User: Here is a minibinder of 91 residues, aimed at a gamma-butyrobetaine hydroxylase-like N-terminal domain-containing protein from Planctomycetota. How does it sit?

Target: MPPALSPDARPGDAGPPTAVRVHGAERVLELEWPDLSAQVPFRALRLACPCAVCVSETTGRRLLDPATVPETIAPQEVALAGNYALRVTWQGGHDTGLFTWRYLREIAAAAHAA

Starting design: GEEPYSRIEIEYAAMLILNLVDEVYREEGREAAKRMAREFLRRYREGDLEYLREIMRRYRIGRPPPEEFMRRVLRLVARGAERRLEELERQ

Here is the predicted structure of the unmutated complex.
């Protein structure tokens, strides 16, 4: 009997989002979990990029200067990276950002609390 | 503004549904996973969206979608299910 037909939902911790939606007109990435819904502005997502160009791997300090990120920043592409992350290619060419589901949850939680 | 369903929204929904097949494999084994994958292929061939709609509702995958969205998700799930069946047959 496949568990997908069971009335009991599969348990997980926070788990991956149940939906990922790109809203170009509103300039937000929408993320949904059973217990959290958030709309993360594209600029906030760009400023949170976790890659080695944007964040020091040794100190964790943010290297990306917010002044260099335009208010109009938007993704050129949002794609799946394997089974565990989103890869975002930004207008302007920055394409090294890999956002794991856990990290997206942290970003979404911060955006929701704000 | 309202936007049409994006490609990532469709691909992500399909990925979550196919993750259920992978979890069935881990919890119930190879033959159970094959049965589930075959079920998705059968429903796709029959054009039966209700089965997929029920799974998405039960596991809170996405939002209540238009029929066009459902067909695109089911097509991706069917492709993924076929790939999984091919892989599992080789084990």
């Amino acid at each position: 009997m496949p568990p997908a037909l069971s009335p009991d939902a599969r348990p997980g911790d926070a788990g991956p989002p149940t939906a990922v939606r790109v809203h170009g007109a509103e300039r937000v990435l929408e993320l949904e979990w059973p217990d959290l819904s958030a709309q993360v502005p594209f600029r906030a997502l760009r400023l949170a990029c976790p890659c080695a160009v944007c964040v020091s791997e040794t100190t964790g300090r943010r290297l990306l200067d917010p002044a260099t990120v335009p208010e109009t920043i938007a993704p050129q592409e949002v794609a799946l990276a394997g089974n565990y992350a989103l890869r975002v290619t930004w207008q302007g060419g920055h394409d090294t950002g890999l956002f794991t589901w856990r990290y997206l949850r942290e970003i979404a939680a911060a955006a929701h609390a704000a | 503004g309202e936007e049409p369903y994006s490609r990532i929204e469709i691909e992500y929904a399909a990925m979550l549904i196919l993750n259920l097949v992978d979890e069935v494999y881990r919890e119930e084994g190879r033959e159970a996973a094959k049965r589930m994958a075959r079920e998705f292929l059968r429903r796709y061939r029959e054009g039966d969206l209700e089965y997929l709609r029920e799974i998405m509702r039960r596991y809170r995958i996405g939002r209540p979608p238009p029929e066009e969205f459902m067909r695109r998700v089911l097509r991706l799930v069917a492709r993924g299910a076929e790939r999984r069946l091919e892989e599992l047959e080789r084990q």

Reply: All structures here are computed rather than measured, and each change in binding reflects how a structure prediction model rates that variant's interface.

The binder's first helix lies across the target's strands. Its Ile8 rests on target Val78, Ala79, Leu80 and Leu86, while Tyr12, Met15 and Leu16 cover neighboring surface. Binder Glu9 forms a salt bridge with target Arg21, and a binder loop makes a backbone hydrogen bond from Gly62 to target Thr18. This design is the first baseline.

User: What do Ile61→Leu and Arg63→Leu do in that binder loop? Ile61 grazes target Thr18, and Arg63 lies against target Arg21, positive charge beside positive charge.

Reply: The mutant is predicted to be deleterious, so the baseline stays. Both leucines make only glancing contact. Binder Tyr5 reaches target Pro75, but Gly62 loses its hydrogen bond to Thr18. That loss may outweigh any relief of charge repulsion.

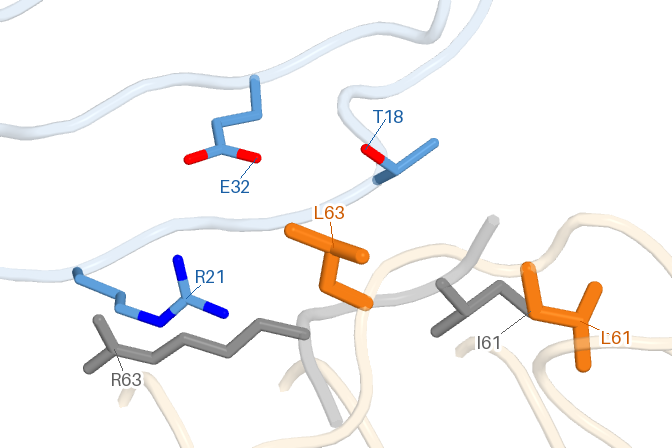
Arg63→Leu and Ile61→Leu near target Thr18, Arg21 and Glu32, with old side chains gray, new ones orange and target residues blue. Each close-up shows one of several predicted models, with close polar atoms joined by dashes; the text counts only contacts that most of the models share.

User: And Glu3→Leu, Tyr12→His and Arg58→Glu? Tyr12 hydrogen-bonds to the target's Pro17 backbone and contacts Pro17, Ala19, Val20, Leu80 and Trp101. Glu3 skims target Val22 to Gly24, and Arg58 skims Pro7.

Reply: This combination underperforms in silico. The pose shifts, and His12 keeps the hydrogen bond but gives up Leu80. Leu3 has no lasting contact, and Glu58 brushes target Pro2. A polar ring may suit this hydrophobic patch poorly, though the edits cannot be separated.

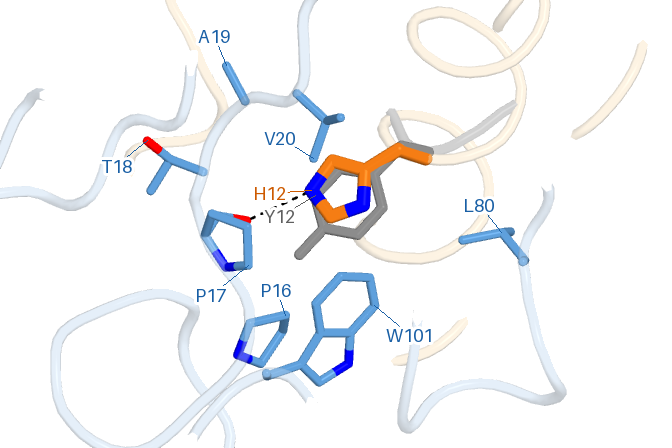
Tyr12→His among target Pro17, Ala19, Val20, Leu80 and Trp101.

User: What about Glu3→Asp, Glu9→Arg and Leu20→Glu in the first helix? Glu9 pairs with target Arg21, Glu3 is peripheral, and Leu20 has no regular partner.

Reply: They are computed to be strongly unfavorable, and no reliable binding arrangement emerges. Arg9 would replace attraction to Arg21 with repulsion, while a charge at position 20 could disturb the binder's own packing.

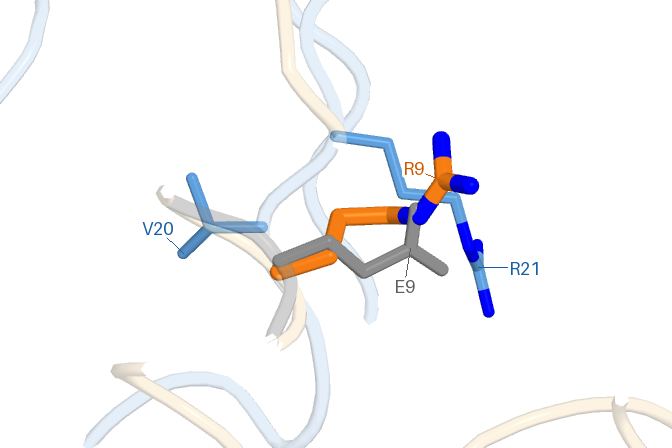
Glu9→Arg beside target Val20 and Arg21, with the mutant laid onto the baseline pose.

User: Suppose Glu3→Asp comes with Met36→Phe instead. Met36, in the second helix, touches target Pro2.

Reply: The pair is predicted to be neutral, and the baseline is unchanged. Asp3 loses its faint contacts, and Phe36 meets target Pro3. Asp3 seems tolerable, which points to the other edits in the previous mutant.

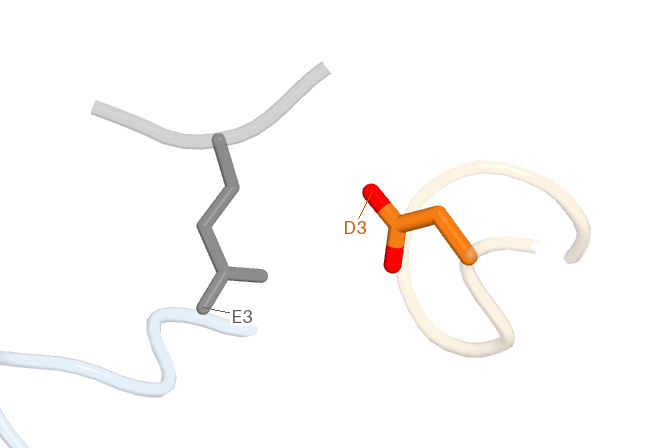
Glu3→Asp, with the old binder laid onto the new pose and no target residue close enough to draw.

User: How do Glu9→Asp, Leu16→Ile and Glu28→Pro fare? In the baseline, these residues touch target Arg21, Thr18 and Pro3, respectively.

Reply: The calculation heavily disfavors them and leaves the placement uncertain. Aspartate keeps the charge but shortens its reach. Isoleucine branches close to the backbone and proline removes a backbone hydrogen-bond donor, so either could also strain the helix.

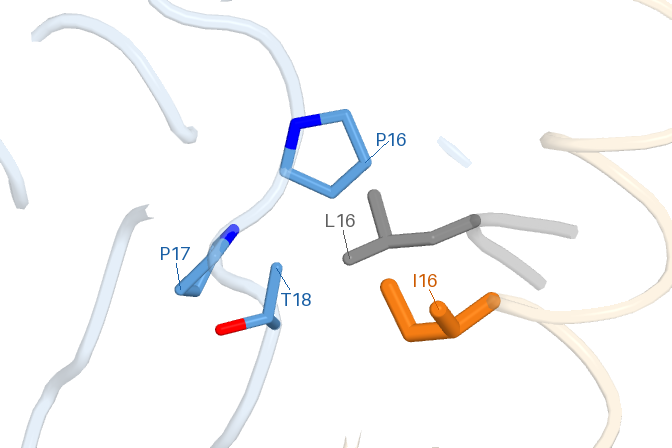
Leu16→Ile near target Pro16, Pro17 and Thr18.

User: What if Glu9→Asp is paired with Arg60→Asp? Besides the salt bridge, that alters a loop residue lightly touching target Thr18 and Pro34.

Reply: This too is predicted to be severely deleterious, without a dependable pose. Both Asp9 mutants fare badly, suggesting that glutamate's length matters for reaching Arg21, although neither isolates the edit.

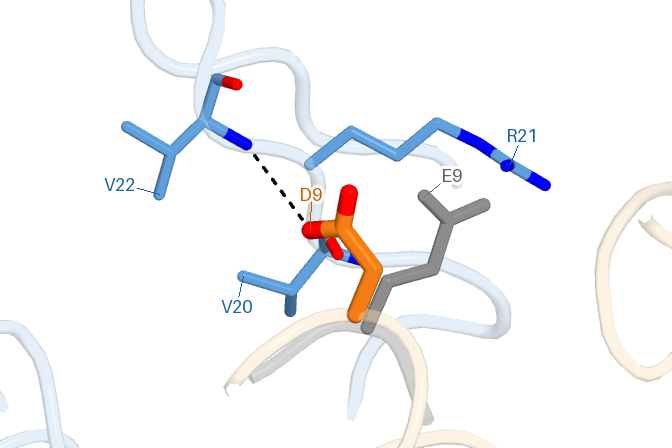
Glu9→Asp near target Val20, Arg21 and Val22.

User: Consider Tyr12→Leu and Gly62→Asn. Tyr12 fills the patch around target Pro17 and Trp101, and Gly62 bonds to the Thr18 backbone.

Reply: The mutant outperforms in silico and becomes the baseline. Leu12 contacts target Pro17, Ala19 and Val20, giving up the tyrosine's hydrogen bond and its reach to Leu80 and Trp101. Asn62 keeps the backbone bond and adds a hydrogen bond to target Arg21. Binder Glu11 now meets Leu80, while Met15 and Leu16 reach target Pro16. The smaller leucine may let the helix settle, or the added bond may be responsible.

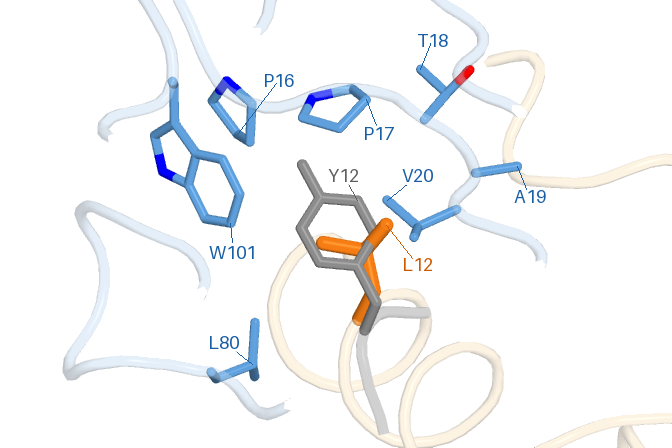
Tyr12→Leu among target Pro16, Pro17, Ala19, Val20, Leu80 and Trp101.

User: From there, what about Glu9→Leu, Leu16→Phe and Tyr51→His? Glu9 pairs with target Arg21, and Leu16 rests on Pro16 and Thr18. Tyr51, in the third helix, lies against target Met1 and Pro2, hydrogen-bonding to the Met1 backbone.

Reply: The set is computed to be highly unfavorable, with no trustworthy docking. Leucine cannot form the salt bridge, and phenylalanine may crowd position 16.

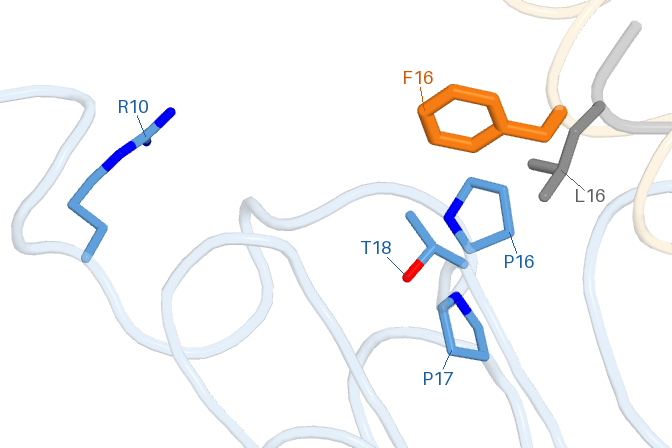
Leu16→Phe near target Arg10, Pro16, Pro17 and Thr18.

User: And Tyr51→Phe with Ile61→Leu? One residue holds the target's N-terminus, and the other just reaches Thr18.

Reply: The calculation disfavors this pair. The pose moves, neither new residue keeps a stable contact, and binder Glu23, Val24 and Glu27 lose target Leu5. Tyrosine's hydroxyl may help secure the target's tail, though Leu61 also appears in an earlier disfavored mutant.

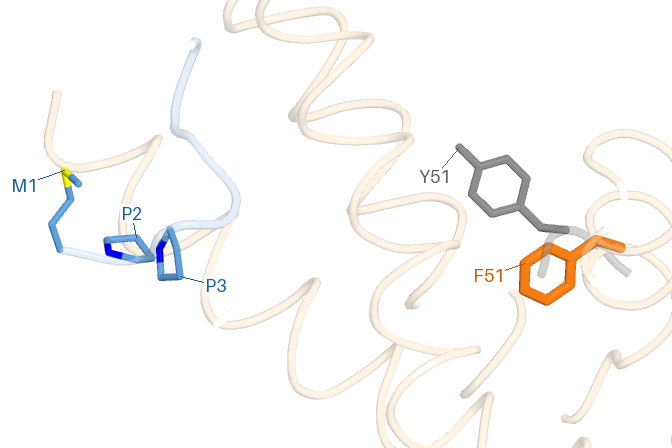
Tyr51→Phe beside target Met1, Pro2 and Pro3.

User: What happens with Tyr51→Phe and Arg60→Glu? In this baseline, Arg60's backbone hydrogen-bonds to target Thr18.

Reply: The mutant underperforms in silico. Glu60 keeps that bond and touches target Pro34, but Phe51 again lets go of the tail. Some Leu5 contacts disappear, as does the salt bridge from binder Glu9. The repeat is consistent with a role for the hydroxyl.

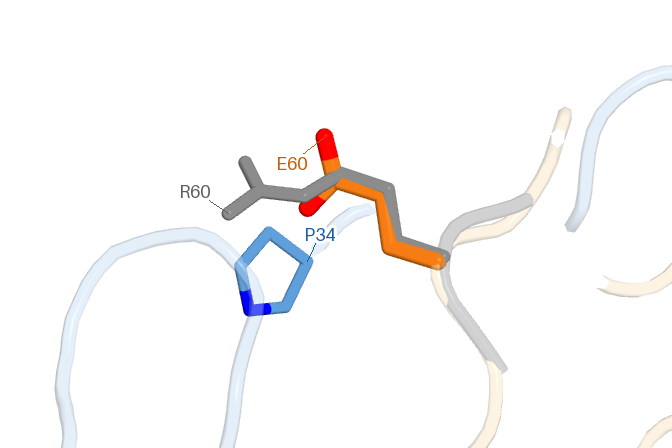
Arg60→Glu near target Pro34.

User: How about Glu9→Gln, Glu11→Val and Met15→Val? Glu9 meets target Arg21, Glu11 touches Leu80, and Met15 spans Pro16, Leu80, Asn83 and Trp101.

Reply: These edits are predicted to be strongly deleterious, and the complex cannot be placed with confidence. Glutamine keeps the length but drops the charge. Valine probably cannot match methionine's reach, and two valines could weaken the helix.

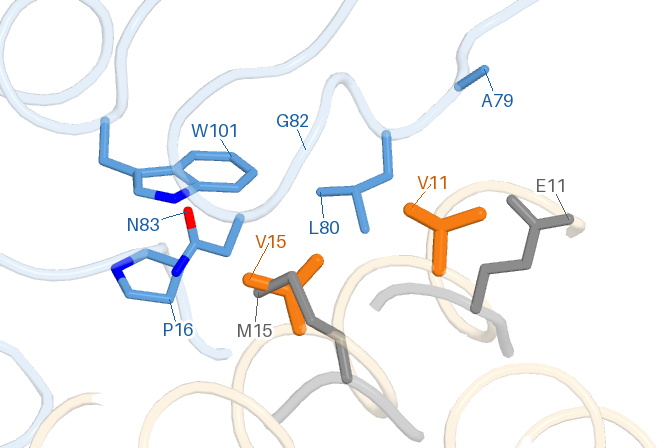
Met15→Val and Glu11→Val near target Pro16, Leu80, Asn83 and Trp101.

User: What of Arg58→Met and Glu87→Ala? Arg58 now hydrogen-bonds to the target's Pro3 backbone, while Glu87, in the fourth helix, has no consistent partner.

Reply: They are predicted to be neutral and are not carried forward. Met58 only brushes target Pro2, Ala87 stays unengaged, and the Leu5 contacts vanish. These particular ties to the tail therefore look dispensable.

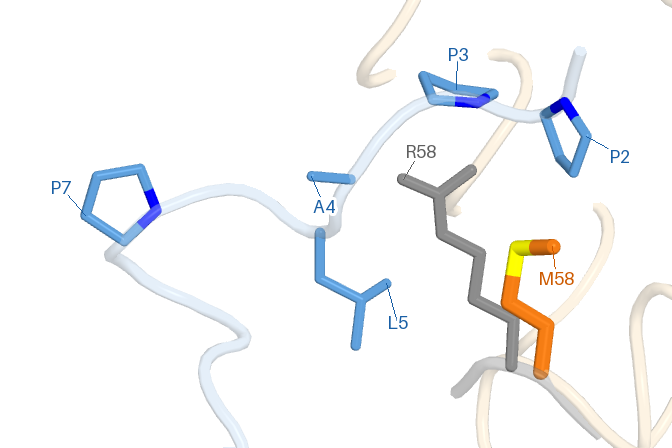
Arg58→Met near target Pro2, Pro3, Leu5 and Pro7.

User: And Leu16→Phe with Tyr59→Trp? Leu16 covers target Pro16 and Thr18. Tyr59 lies against target Pro7 and Arg10 and hydrogen-bonds to the Leu5 backbone.

Reply: The pair underperforms badly in silico, yielding no convincing pose. Both side chains grow, so crowding is plausible, and tryptophan also lacks tyrosine's hydroxyl.

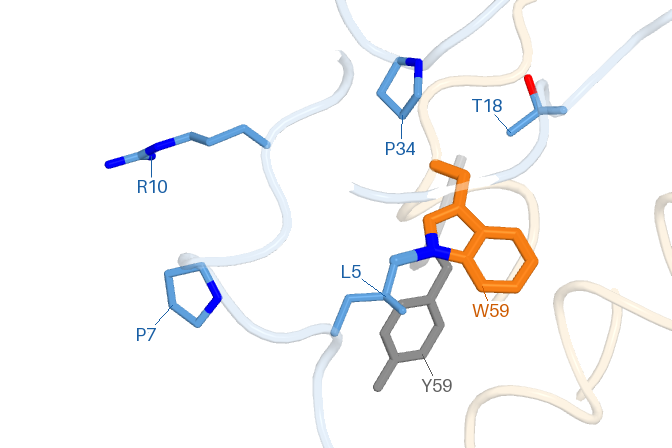
Tyr59→Trp near target Leu5, Pro7, Arg10, Thr18 and Pro34.

User: What do Ser6→Asp and Arg60→Tyr do? Ser6 grazes target Val22, and Arg60 has its backbone bond to Thr18.

Reply: They are computed to be unfavorable. Asp6 makes no lasting contact, Tyr60 merely skims Thr18, and the contacts with target Leu5 go. The ring may displace the loop enough to break its hydrogen bond.

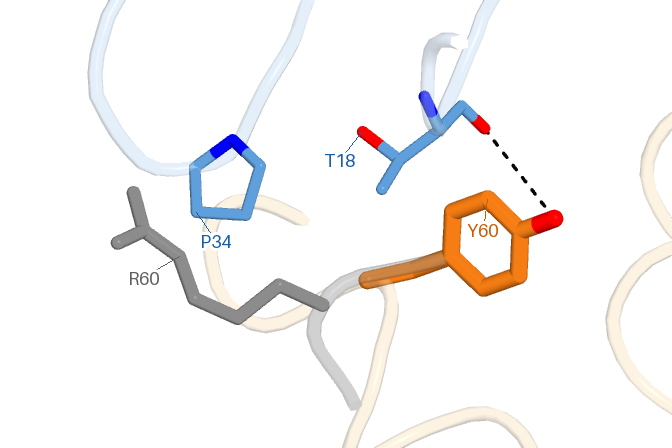
Arg60→Tyr near target Thr18 and Pro34.

User: Take Arg58→Glu with Pro66→Ser. Arg58 bonds to the target's Pro3 backbone, and Pro66 sits in a loop without a regular target contact.

Reply: This mutant is favored by the calculation and becomes the baseline. Neither new residue steadily touches the target, so contacts do not explain the gain. Glu58 also appears in the disfavored His12 mutant, so it cannot simply take the credit.

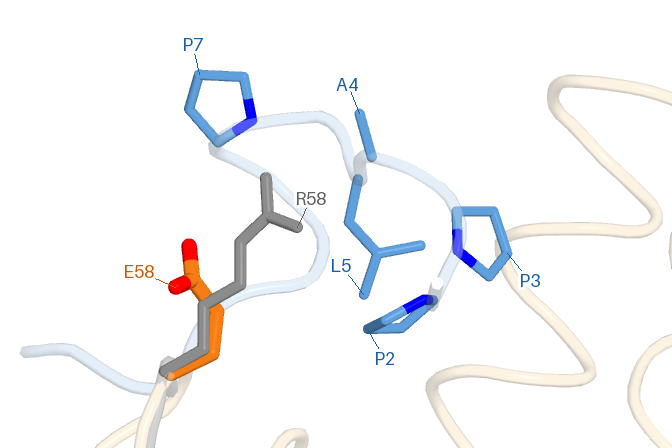
Arg58→Glu near target Pro2, Pro3, Leu5 and Pro7.

User: What about Leu16→Val, Asn62→Gly and Met70→Leu? Leu16 touches target Pro16 and Thr18, Asn62 bonds to Thr18 and Arg21, and Met70 has no stable target partner.

Reply: The combination is predicted to be deleterious. Val16 loses Pro16, Gly62 loses the Arg21 bond, and Leu70 remains unengaged. Some contacts with the target's tail also go. Either shortened side chain could account for the decline.

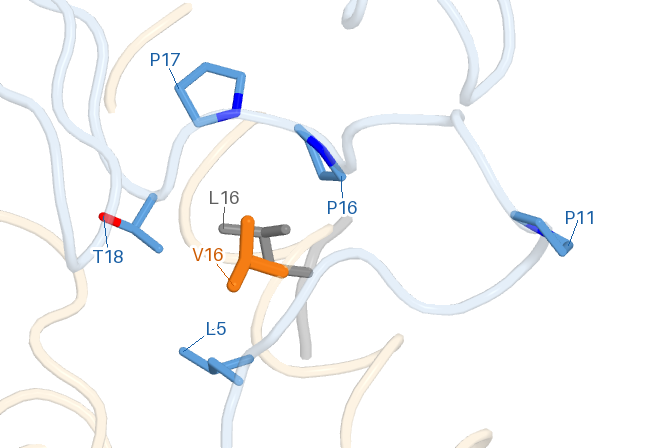
Leu16→Val near target Pro16, Pro17 and Thr18.

User: And if Leu16→Val comes with Phe40→Leu? Phe40, in the second helix, makes no sustained target contact.

Reply: The calculation disfavors this sharply and finds no reliable pose. Since the previous Val16 mutant still docks, Leu40 may be adding damage, perhaps within the binder's core.

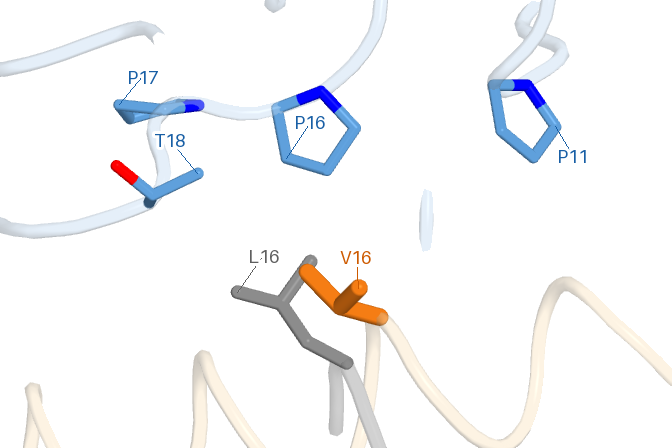
Leu16→Val near target Pro11, Pro16, Pro17 and Thr18.

User: How do Ser6→Lys, Ala32→Glu and Lys34→Met fare? None of these binder residues has a steady target contact in the baseline.

Reply: They are predicted to be beneficial, making this the new baseline. The new residues also lack steady contacts, but binder Tyr5 now lies against target Val22 and Pro75 and hydrogen-bonds to the Pro75 backbone. The effect looks indirect, perhaps through how the first helix is seated.

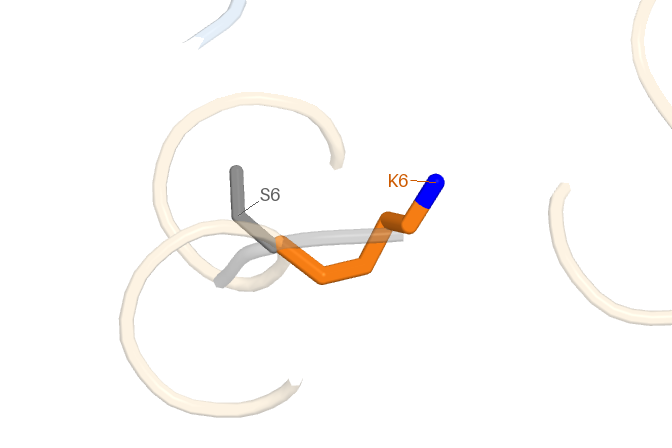
Ser6→Lys, with no target residue near enough to draw.

User: Which design comes out best overall?

Reply: That last baseline, which far outperforms the start in silico and has a confidently predicted interface. It carries Ser6→Lys, Tyr12→Leu, Ala32→Glu, Lys34→Met, Arg58→Glu, Gly62→Asn and Pro66→Ser.

Final design: GEEPYKRIEIELAAMLILNLVDEVYREEGREEAMRMAREFLRRYREGDLEYLREIMREYRINRPPSEEFMRRVLRLVARGAERRLEELERQ

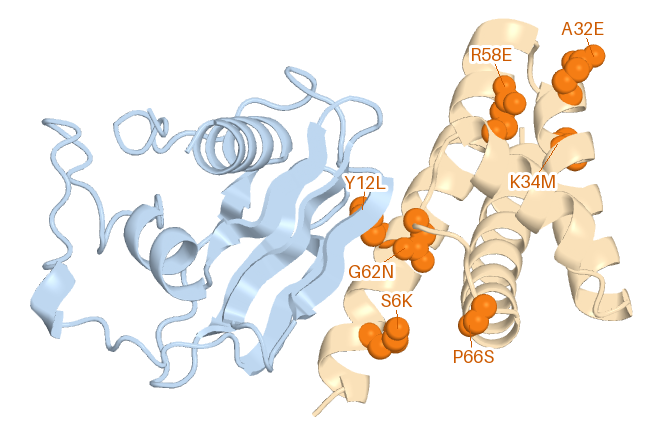
The whole final complex, with the target pale blue, the binder pale orange and side chains that differ from the start as orange spheres.

User: So what does this target want from a binder?

Reply: The predictions favor a helix with a hydrophobic face of moderately sized side chains. Binder Ile8 covers target Val78 to Leu80 and Leu86. Leu12 sits on Pro17, Ala19, Val20 and, in the final design, Trp101. Flexible Met15 spans Pro16, Leu80, Asn83 and Trp101, and Leu16 fits against Pro16 and Thr18. At the edges, binder Tyr5 engages target Pro75 and Glu11 touches Leu80.

Beside target Arg21, they favor glutamate at binder position 9, although the final model shows packing there rather than a salt bridge. They also favor a loop whose backbone bonds to target Thr18 from positions 60 and 62, with Asn62 reaching Arg21.

Because the edits come in groups, the cautions are inferences. The predictions argue against replacing binder Glu9, putting aromatic or beta-branched residues at 16, shortening Met15, removing Tyr51's hydroxyl, or disturbing the loop's hold on target Thr18.